# Swapping residues on a nanobody against a Parasutterella transglutaminase-like protein

The target was a transglutaminase-like domain-containing protein from Parasutterella, possibly just one domain of it.

Target sequence: MVNSSQRNGFGAAAYYRYPTQLTTLTGTLKDYFEANKVEDAPVALAEYWLTKIGTDFRYQKGITTTVTAAHEAWELGAGVCQDFAHILLAFLRAQNVICRYVAGLTTGEGASHAWVEVFDGEAWIGVDPTHQRFCDDNYVKISQGPDFSFCALERGVFMGAADQSMSAKCKLVEI

Starting nanobody: QVQLQESGGGLVQAGGSLRLSCAASGNISSIKTMGWYRQAPGKEREFVAAILSDGNTNYADSVKGRFTISRDNAKNTVYLQMNSLKPEDTAVYYCASGGPRYWGQGTQVTVSS

The predicted pose of the binder on its target:
Amino acid sequence: MVNSSQRNGFGAAAYYRYPTQLTTLTGTLKDYFEANKVEDAPVALAEYWLTKIGTDFRYQKGITTTVTAAHEAWELGAGVCQDFAHILLAFLRAQNVICRYVAGLTTGEGASHAWVEVFDGEAWIGVDPTHQRFCDDNYVKISQGPDFSFCALERGVFMGAADQSMSAKCKLVEI
Amino acid sequence: QVQLQESGGGLVQAGGSLRLSCAASGNISSIKTMGWYRQAPGKEREFVAAILSDGNTNYADSVKGRFTISRDNAKNTVYLQMNSLKPEDTAVYYCASGGPRYWGQGTQVTVSS
């Protein structure tokens, strides 16, 4: 049986290794990264960072938008699942981890959610920094990309909390 | 340890209907959330519909109002009722458990104009 990570049909490595505009590591976010970074394998790094983010970044609706970058959300100190995912991507990409943004569904998040997938060399491993856990059977992927802007959400799926308004500015960022 | 088997694909005229089935076997007590995806030739695999463990459903905009996902827990089977089919619905249809963890092998749906 061929698993989805072995079919890597999205040209994923080129787009998933490098920072995007929404996942740029700069400002106080970069200072935090440099002060806290450790060395480890990709999945262990993801687990480390999701714990750090859960400790030092708060969930709060209505403070960010779909175009808020990771470093901007970090300055605010709070955000929704999109912001958690973008922050995790920023940290992991700074350590050369192949990882991607996932938009989808899980129970308990109303209609929409966002998380991260990390490539461990063989498989894509789902990691949810909002809930500080690895993804389980209750997660349904709808779309994926380098960040939210590549996950063109047409209807019925809202990034983060259900009250976050959708404002799509899709832009392919080449690195 | 879950096996997924799609069935019910075939050739149908535009405007027609098909019902796809996805039967789950193996360690199925942990399978609550299921989704359907499709892949047309030369295109990326795309989301079609999902049914969550709490029974809530979600659909891609392109199929909303025409397709209905449902689940029979007694049979461990998820269905996709596809009505008002269009040539654009032509694809291989895959069922998958929550996350990208288990996939079926796919069933071909071909909608002739």

Numbering runs sequentially along each chain, without an antibody scheme. Every structure was computed, and every effect came from comparing modelled interfaces rather than from measurement.

The nanobody began against a stretch of target strands. From CDR2, L52 and N58 rested on the target's L105, while A50 joined T33 of CDR1 on the target's V140. Framework Y37 hydrogen-bonded to the backbone of the target's K141, and F47 lay against its I142. In CDR3, G99 paired backbones with the target's Y139, and R101 formed a salt bridge with its D137.

Each design was built on, and compared with, the best so far, called the parent sequence.

## 1. Positions 52 and 98

Swapping L to F at position 52 and G to N at position 98 was predicted to weaken binding greatly. L52 had rested on the target's L105, and G98 had grazed its D136, D137 and Y139. The model could not place the new design reliably. Both side chains grew, so crowding was plausible, but neither swap could be singled out.

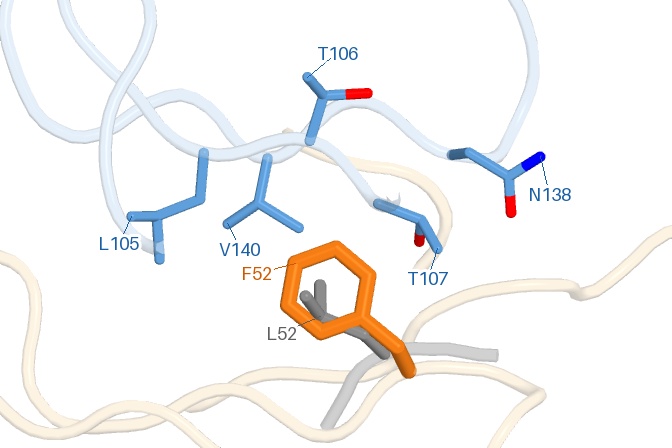
L to F at position 52 near target L105, T107 and V140, with the old side chain gray, the new one orange and target residues blue. Dashes in these pictures mark polar contacts in a single prediction; the description keeps to bonds found in a majority of the models.

## 2. Position 54

D to N at position 54, in CDR2, was strongly disfavored by the calculation. D54 had only brushed the target's T107, and with asparagine no dependable pose emerged. The swap removed a negative charge while keeping nearly the same shape, and so faint a contact did not explain the result.

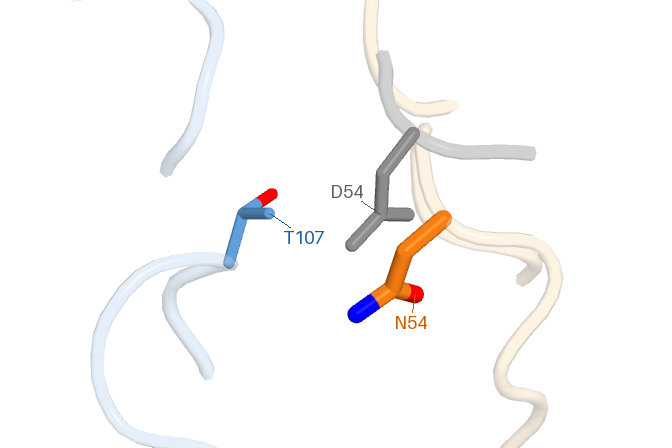
D to N at position 54 beside target T107.

## 3. Positions 52 and 98

With L to M at position 52 and G to I at position 98, predicted affinity fell sharply. No trustworthy pose remained. Methionine kept a hydrophobic group for the target's L105 but lacked leucine's branched shape, while isoleucine added bulk where glycine had skimmed the target's D137. Either could have been responsible.

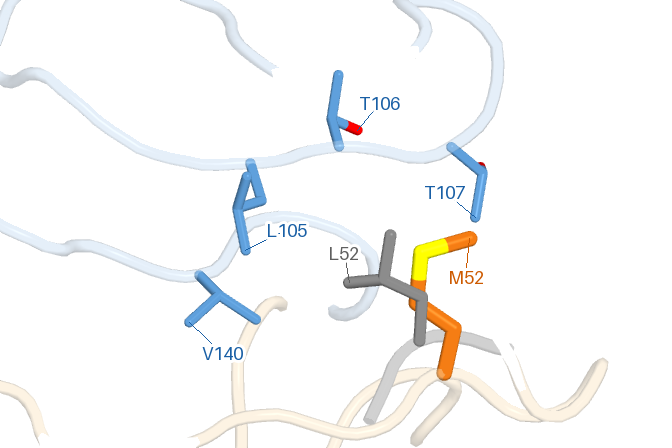
L to M at position 52, overlaid on the parent's pose, with target L105, T106, T107 and V140.

## 4. Positions 54 and 58

Combining D to N at position 54 with N to R at position 58 made the nanobody far less likely to bind, by the model. Its placement became uncertain. N58 had leaned on the target's L105, an unpromising partner for a charge, but N54 alone had already caused a large predicted loss, so arginine's own effect stayed unknown.

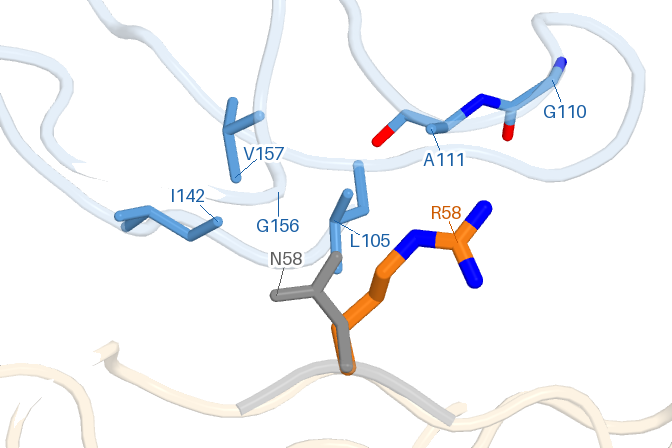
N to R at position 58, overlaid on the parent's pose, near target L105, I142 and V157.

## 5. Position 100

P to N at position 100, in CDR3, was predicted to boost binding. Proline had made no consistent contact, whereas asparagine lightly touched the target's Y139, V140 and K141 in a shifted pose. Proline restricts the backbone and lacks an amide hydrogen, so removing it may have let the loop settle along this strand. This design became the parent sequence.

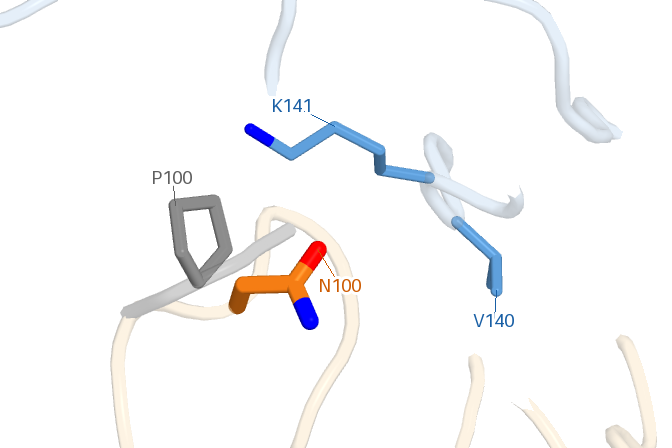
P to N at position 100, with the old binder overlaid on the new pose, beside target V140 and K141.

## 6. Positions 59 and 98

The calculation disfavored Y to S at position 59 together with G to D at position 98. Neither residue at 59 held a steady contact. Where glycine had grazed the target, D98 pressed against the like-charged target D137. The pose moved, and the binder lost both T33's packing on V140 and R101's salt bridge to D137. Repulsion was a plausible contributor, though the swaps were not separated.

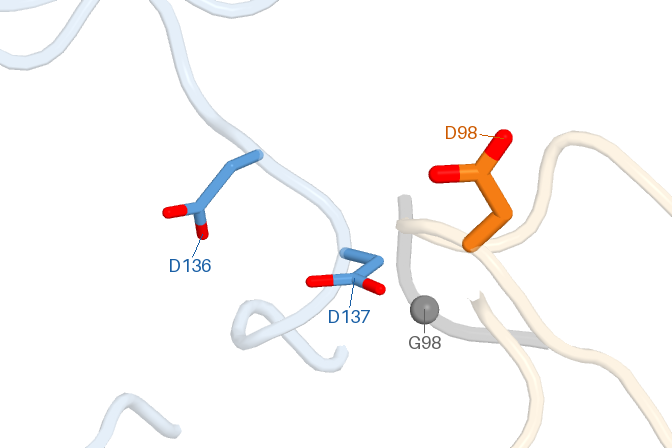
G to D at position 98, with the old binder overlaid on the new pose, beside target D136 and D137.

## 7. Positions 58 and 99

Predicted affinity rose with N to Y at position 58 and G to M at position 99. Y58 still lay on the target's L105. M99 kept glycine's backbone bond to the target's Y139 and added packing against W115, E117, C135, Y139 and K141, suggesting that its flexible side chain filled an empty hollow.

As the pose adjusted, the binder's T33 paired backbones with the target's D137, and L52 reached the target's T106 and V140, although R101's salt bridge was lost. Both swaps entered the parent sequence, with the credit undivided.

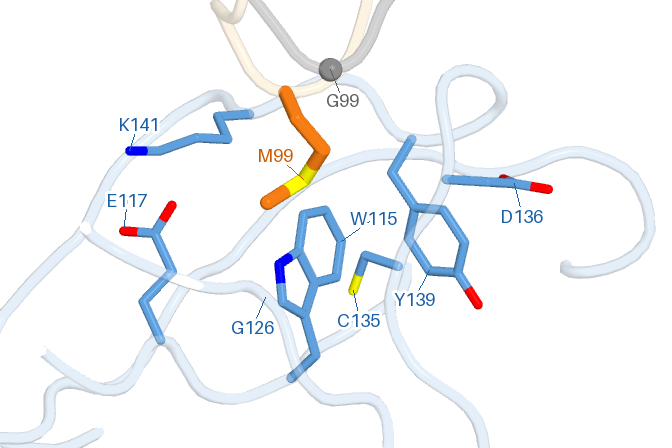
G to M at position 99 among target W115, E117, C135, Y139 and K141.

## 8. Positions 53 and 54

S to E at position 53 plus D to Y at position 54 was predicted to diminish binding severely. S53 had hydrogen-bonded to the target's N138, and D54 by now rested on its T107. The longer E53 merely brushed those residues, and Y54 had no lasting contact.

The shifted pose restored R101's salt bridge but cost the binder's T33 and M99 their backbone pairings, and A50 its contact with the target's V140. The salt bridge apparently could not offset these losses.

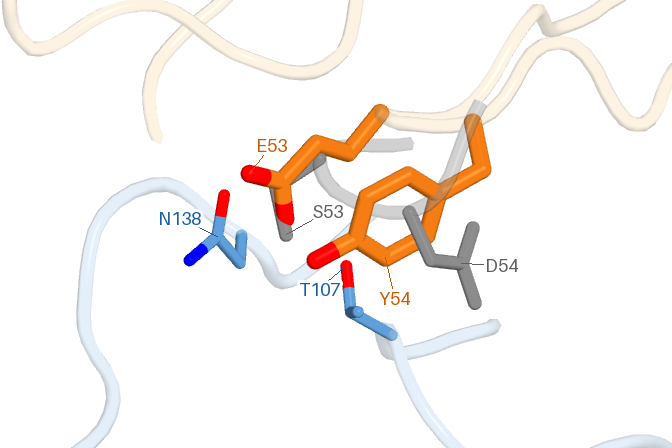
S to E at position 53 and D to Y at position 54 near target T107 and N138.

## 9. Positions 32 and 54

By the model, a design with K to Q at position 32 and D to S at position 54 was much less likely to bind. K32, in CDR1, had lain against the target's D137 and N138, bonding to D137 through its backbone, while D54 had sat on T107. No reliable pose was found. Losing a positive charge near the target's aspartate may have mattered, but position 54 had already proved sensitive alone.

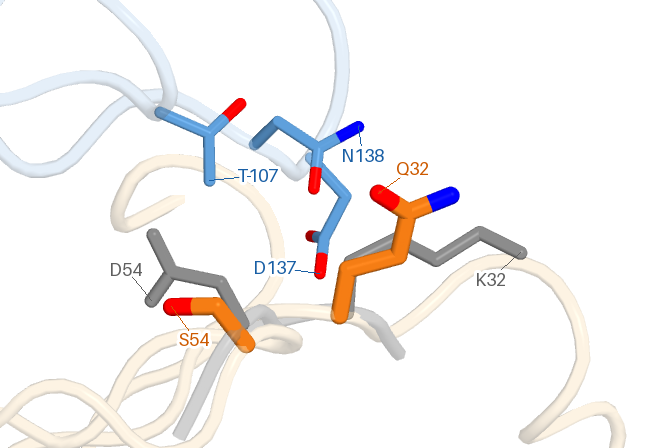
K to Q at position 32 and D to S at position 54, overlaid on the parent's pose, with target T107, D137 and N138.

## 10. Positions 31 and 32

I to R at position 31 with K to T at position 32 brought a steep fall in predicted affinity. I31 had only skimmed the target's D137, and K32 had packed along D137 and N138. The model could not settle on a placement. Moving the positive charge one position along evidently did not preserve the interface, though either swap might have been the cause.

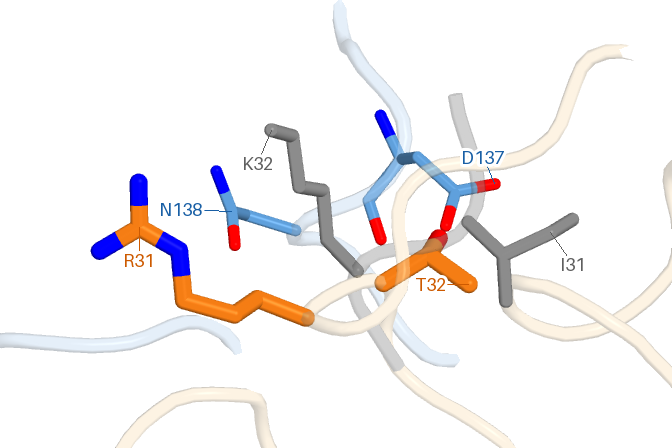
I to R at position 31 and K to T at position 32, overlaid on the parent's pose, with target D137 and N138.

## 11. Position 52

The calculation heavily disfavored L to K at position 52. Leucine had nestled among the target's L105, T106, T107 and V140, and lysine left no credible pose. This lone swap suggested that the largely nonpolar patch suited a compact hydrophobic side chain and offered a charge no partner.

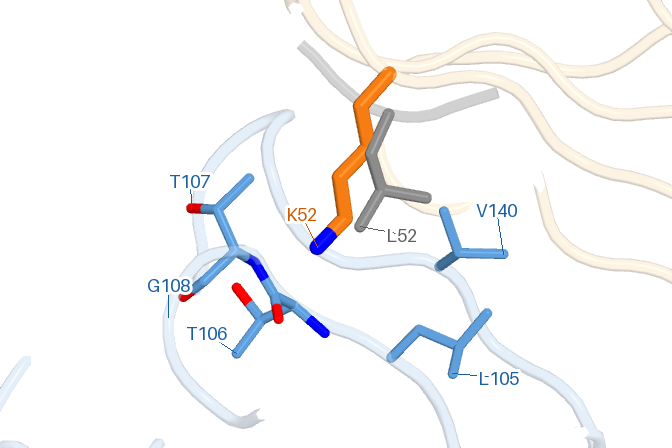
L to K at position 52, overlaid on the parent's pose, with target L105, T106, T107 and V140.

## 12. Positions 52 and 58

Swapping L to S at position 52 and Y to Q at position 58 was predicted to weaken binding. Of leucine's partners, serine kept only the target's L105. Q58 left L105, hydrogen-bonding to the target's A111 backbone and touching I142.

In the altered pose, the binder's T33 traded its bonds with the target's D137 for contacts with L105 and the N138 backbone. D54 bonded to the target's G108 backbone, but A50 left V140. The new polar contacts seemed a poor exchange for hydrophobic packing.

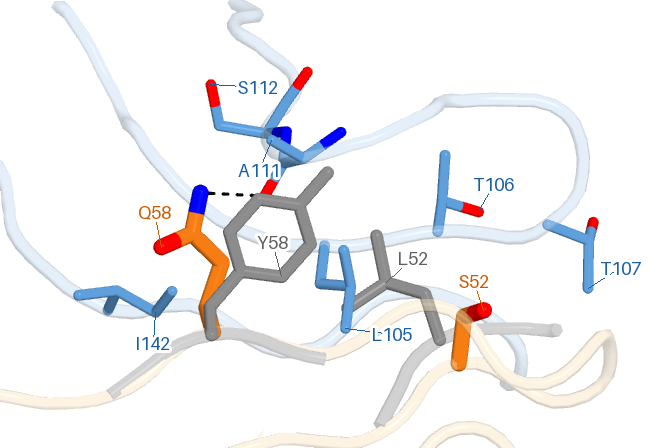
L to S at position 52 and Y to Q at position 58, with the old binder overlaid on the new pose, near target L105, A111 and I142.

## 13. Positions 58 and 99

Y to I at position 58 and M to W at position 99 were together predicted to diminish binding drastically. The model gave no dependable pose. A rigid tryptophan may not have fitted where methionine lay between the target's W115 and Y139, but the aromatic ring on the target's L105 was removed too, so the cause stayed open.

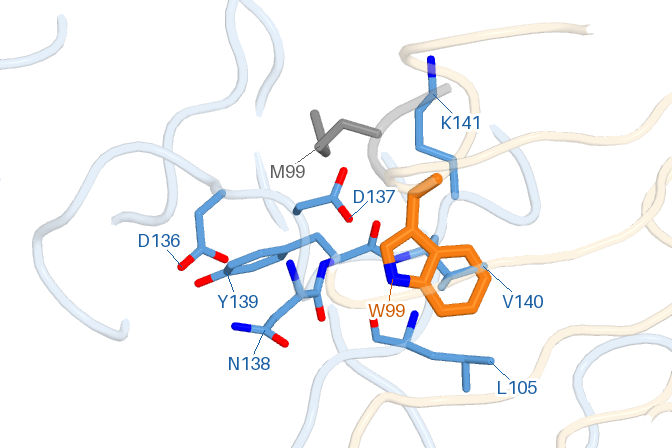
M to W at position 99, overlaid on the parent's pose, near target D137, Y139 and K141.

## 14. Position 58

Predicted affinity fell with Y to N at position 58, a return to the starting residue. Tyrosine had covered the target's L105, whereas asparagine made no steady contact and the nanobody adopted a different pose. With M99 retained, this showed that tyrosine contributed in its own right, probably by helping hold the nanobody in place.

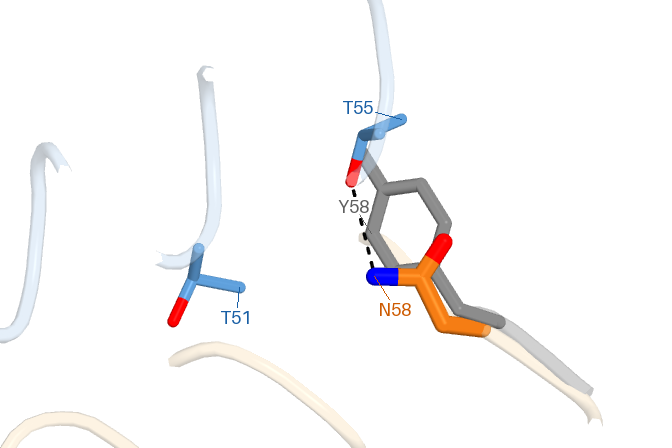
Y to N at position 58, with the old binder overlaid on the new pose, and target T51 and T55.

## 15. Positions 58 and 59

The calculation favored Y to W at position 58 paired with Y to F at position 59. W58 kept the contact with the target's L105 and spread onto G110, A111, V157 and M159. Y59 had lacked a steady contact, but F59 paired backbones with the target's F158 and rested on G160. The binder's T33 lost its backbone pairing with the target's D137.

The broader ring plausibly covered more nonpolar surface, though neither swap was tested alone. Both were carried into the parent sequence.

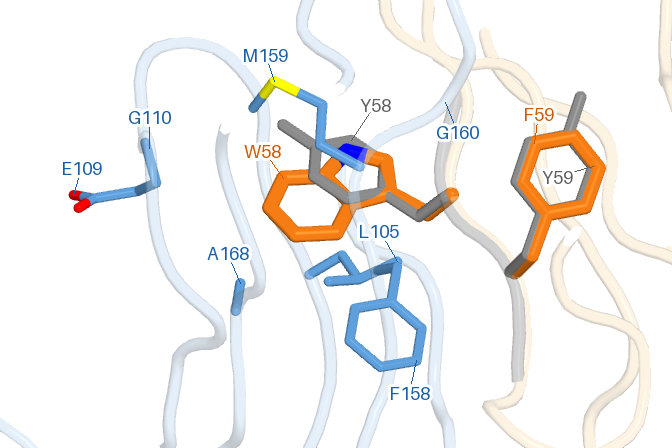
Y to W at position 58 and Y to F at position 59 near target L105, G110, F158, M159 and G160.

## 16. Position 97

S to G at position 97, in CDR3, was predicted to weaken binding greatly. Serine had just grazed the target's D137, and glycine made no stable contact. The pose slid, breaking the bonds from the binder's K32 and T33 backbones to D137 and pulling F47 off the target's V157. Serine may have supported the loop's shape, which glycine would loosen.

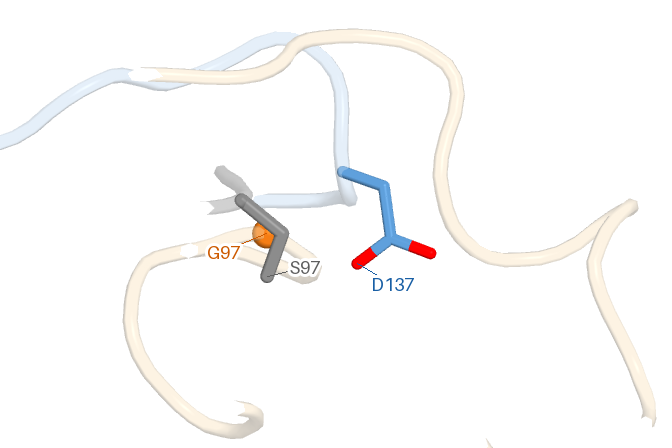
S to G at position 97 beside target D137.

## What this target wants from a binder

Design 15 was the best overall, carrying W58, F59, M99 and N100. It had a confidently modelled interface and was far more likely to bind than the start, by the model.

Final sequence: QVQLQESGGGLVQAGGSLRLSCAASGNISSIKTMGWYRQAPGKEREFVAAILSDGNTWFADSVKGRFTISRDNAKNTVYLQMNSLKPEDTAVYYCASGMNRYWGQGTQVTVSS

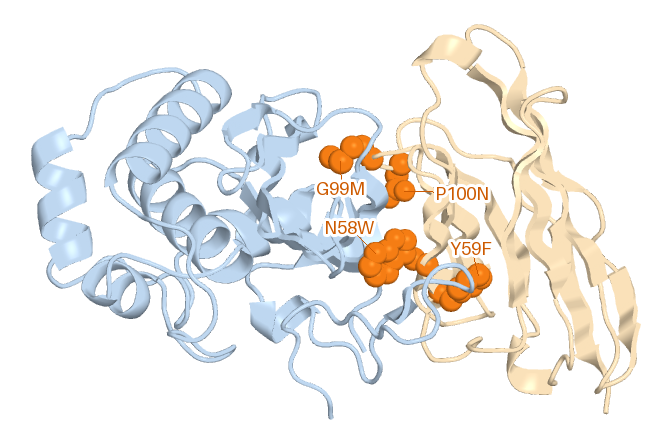
The whole final complex, with the target pale blue, the binder pale orange and side chains that differ from the start as orange spheres.

The predictions favored a hydrophobic center: leucine at binder position 52 on the target's L105 and V140, and a large aromatic at 58 reaching from L105 to V157 and M159. They also favored methionine at 99 near the target's W115 and Y139, and asparagine over proline at 100, although M99, like F59, only arrived as part of a pair.

Hydrogen bonds framed that center. The binder's T57, F59 and D61 paired backbones with the target's G160, F158 and G156, and M99 did so with Y139. The binder's K32, T33 and G98 held the target's D137, while S53 bonded to N138. From the framework, Y37 bonded to the target's K141 backbone, F47 covered V140, I142 and V157, and E44 formed a salt bridge with R7.

The predictions favored keeping D54 and S97, even though their direct contacts were modest. K32, S53 and G98 also looked best left alone, on the weaker evidence of paired swaps. The calculation argued for avoiding a positive charge at 52, a small polar residue at 58 and, more tentatively, an acid at 98 beside the target's D137.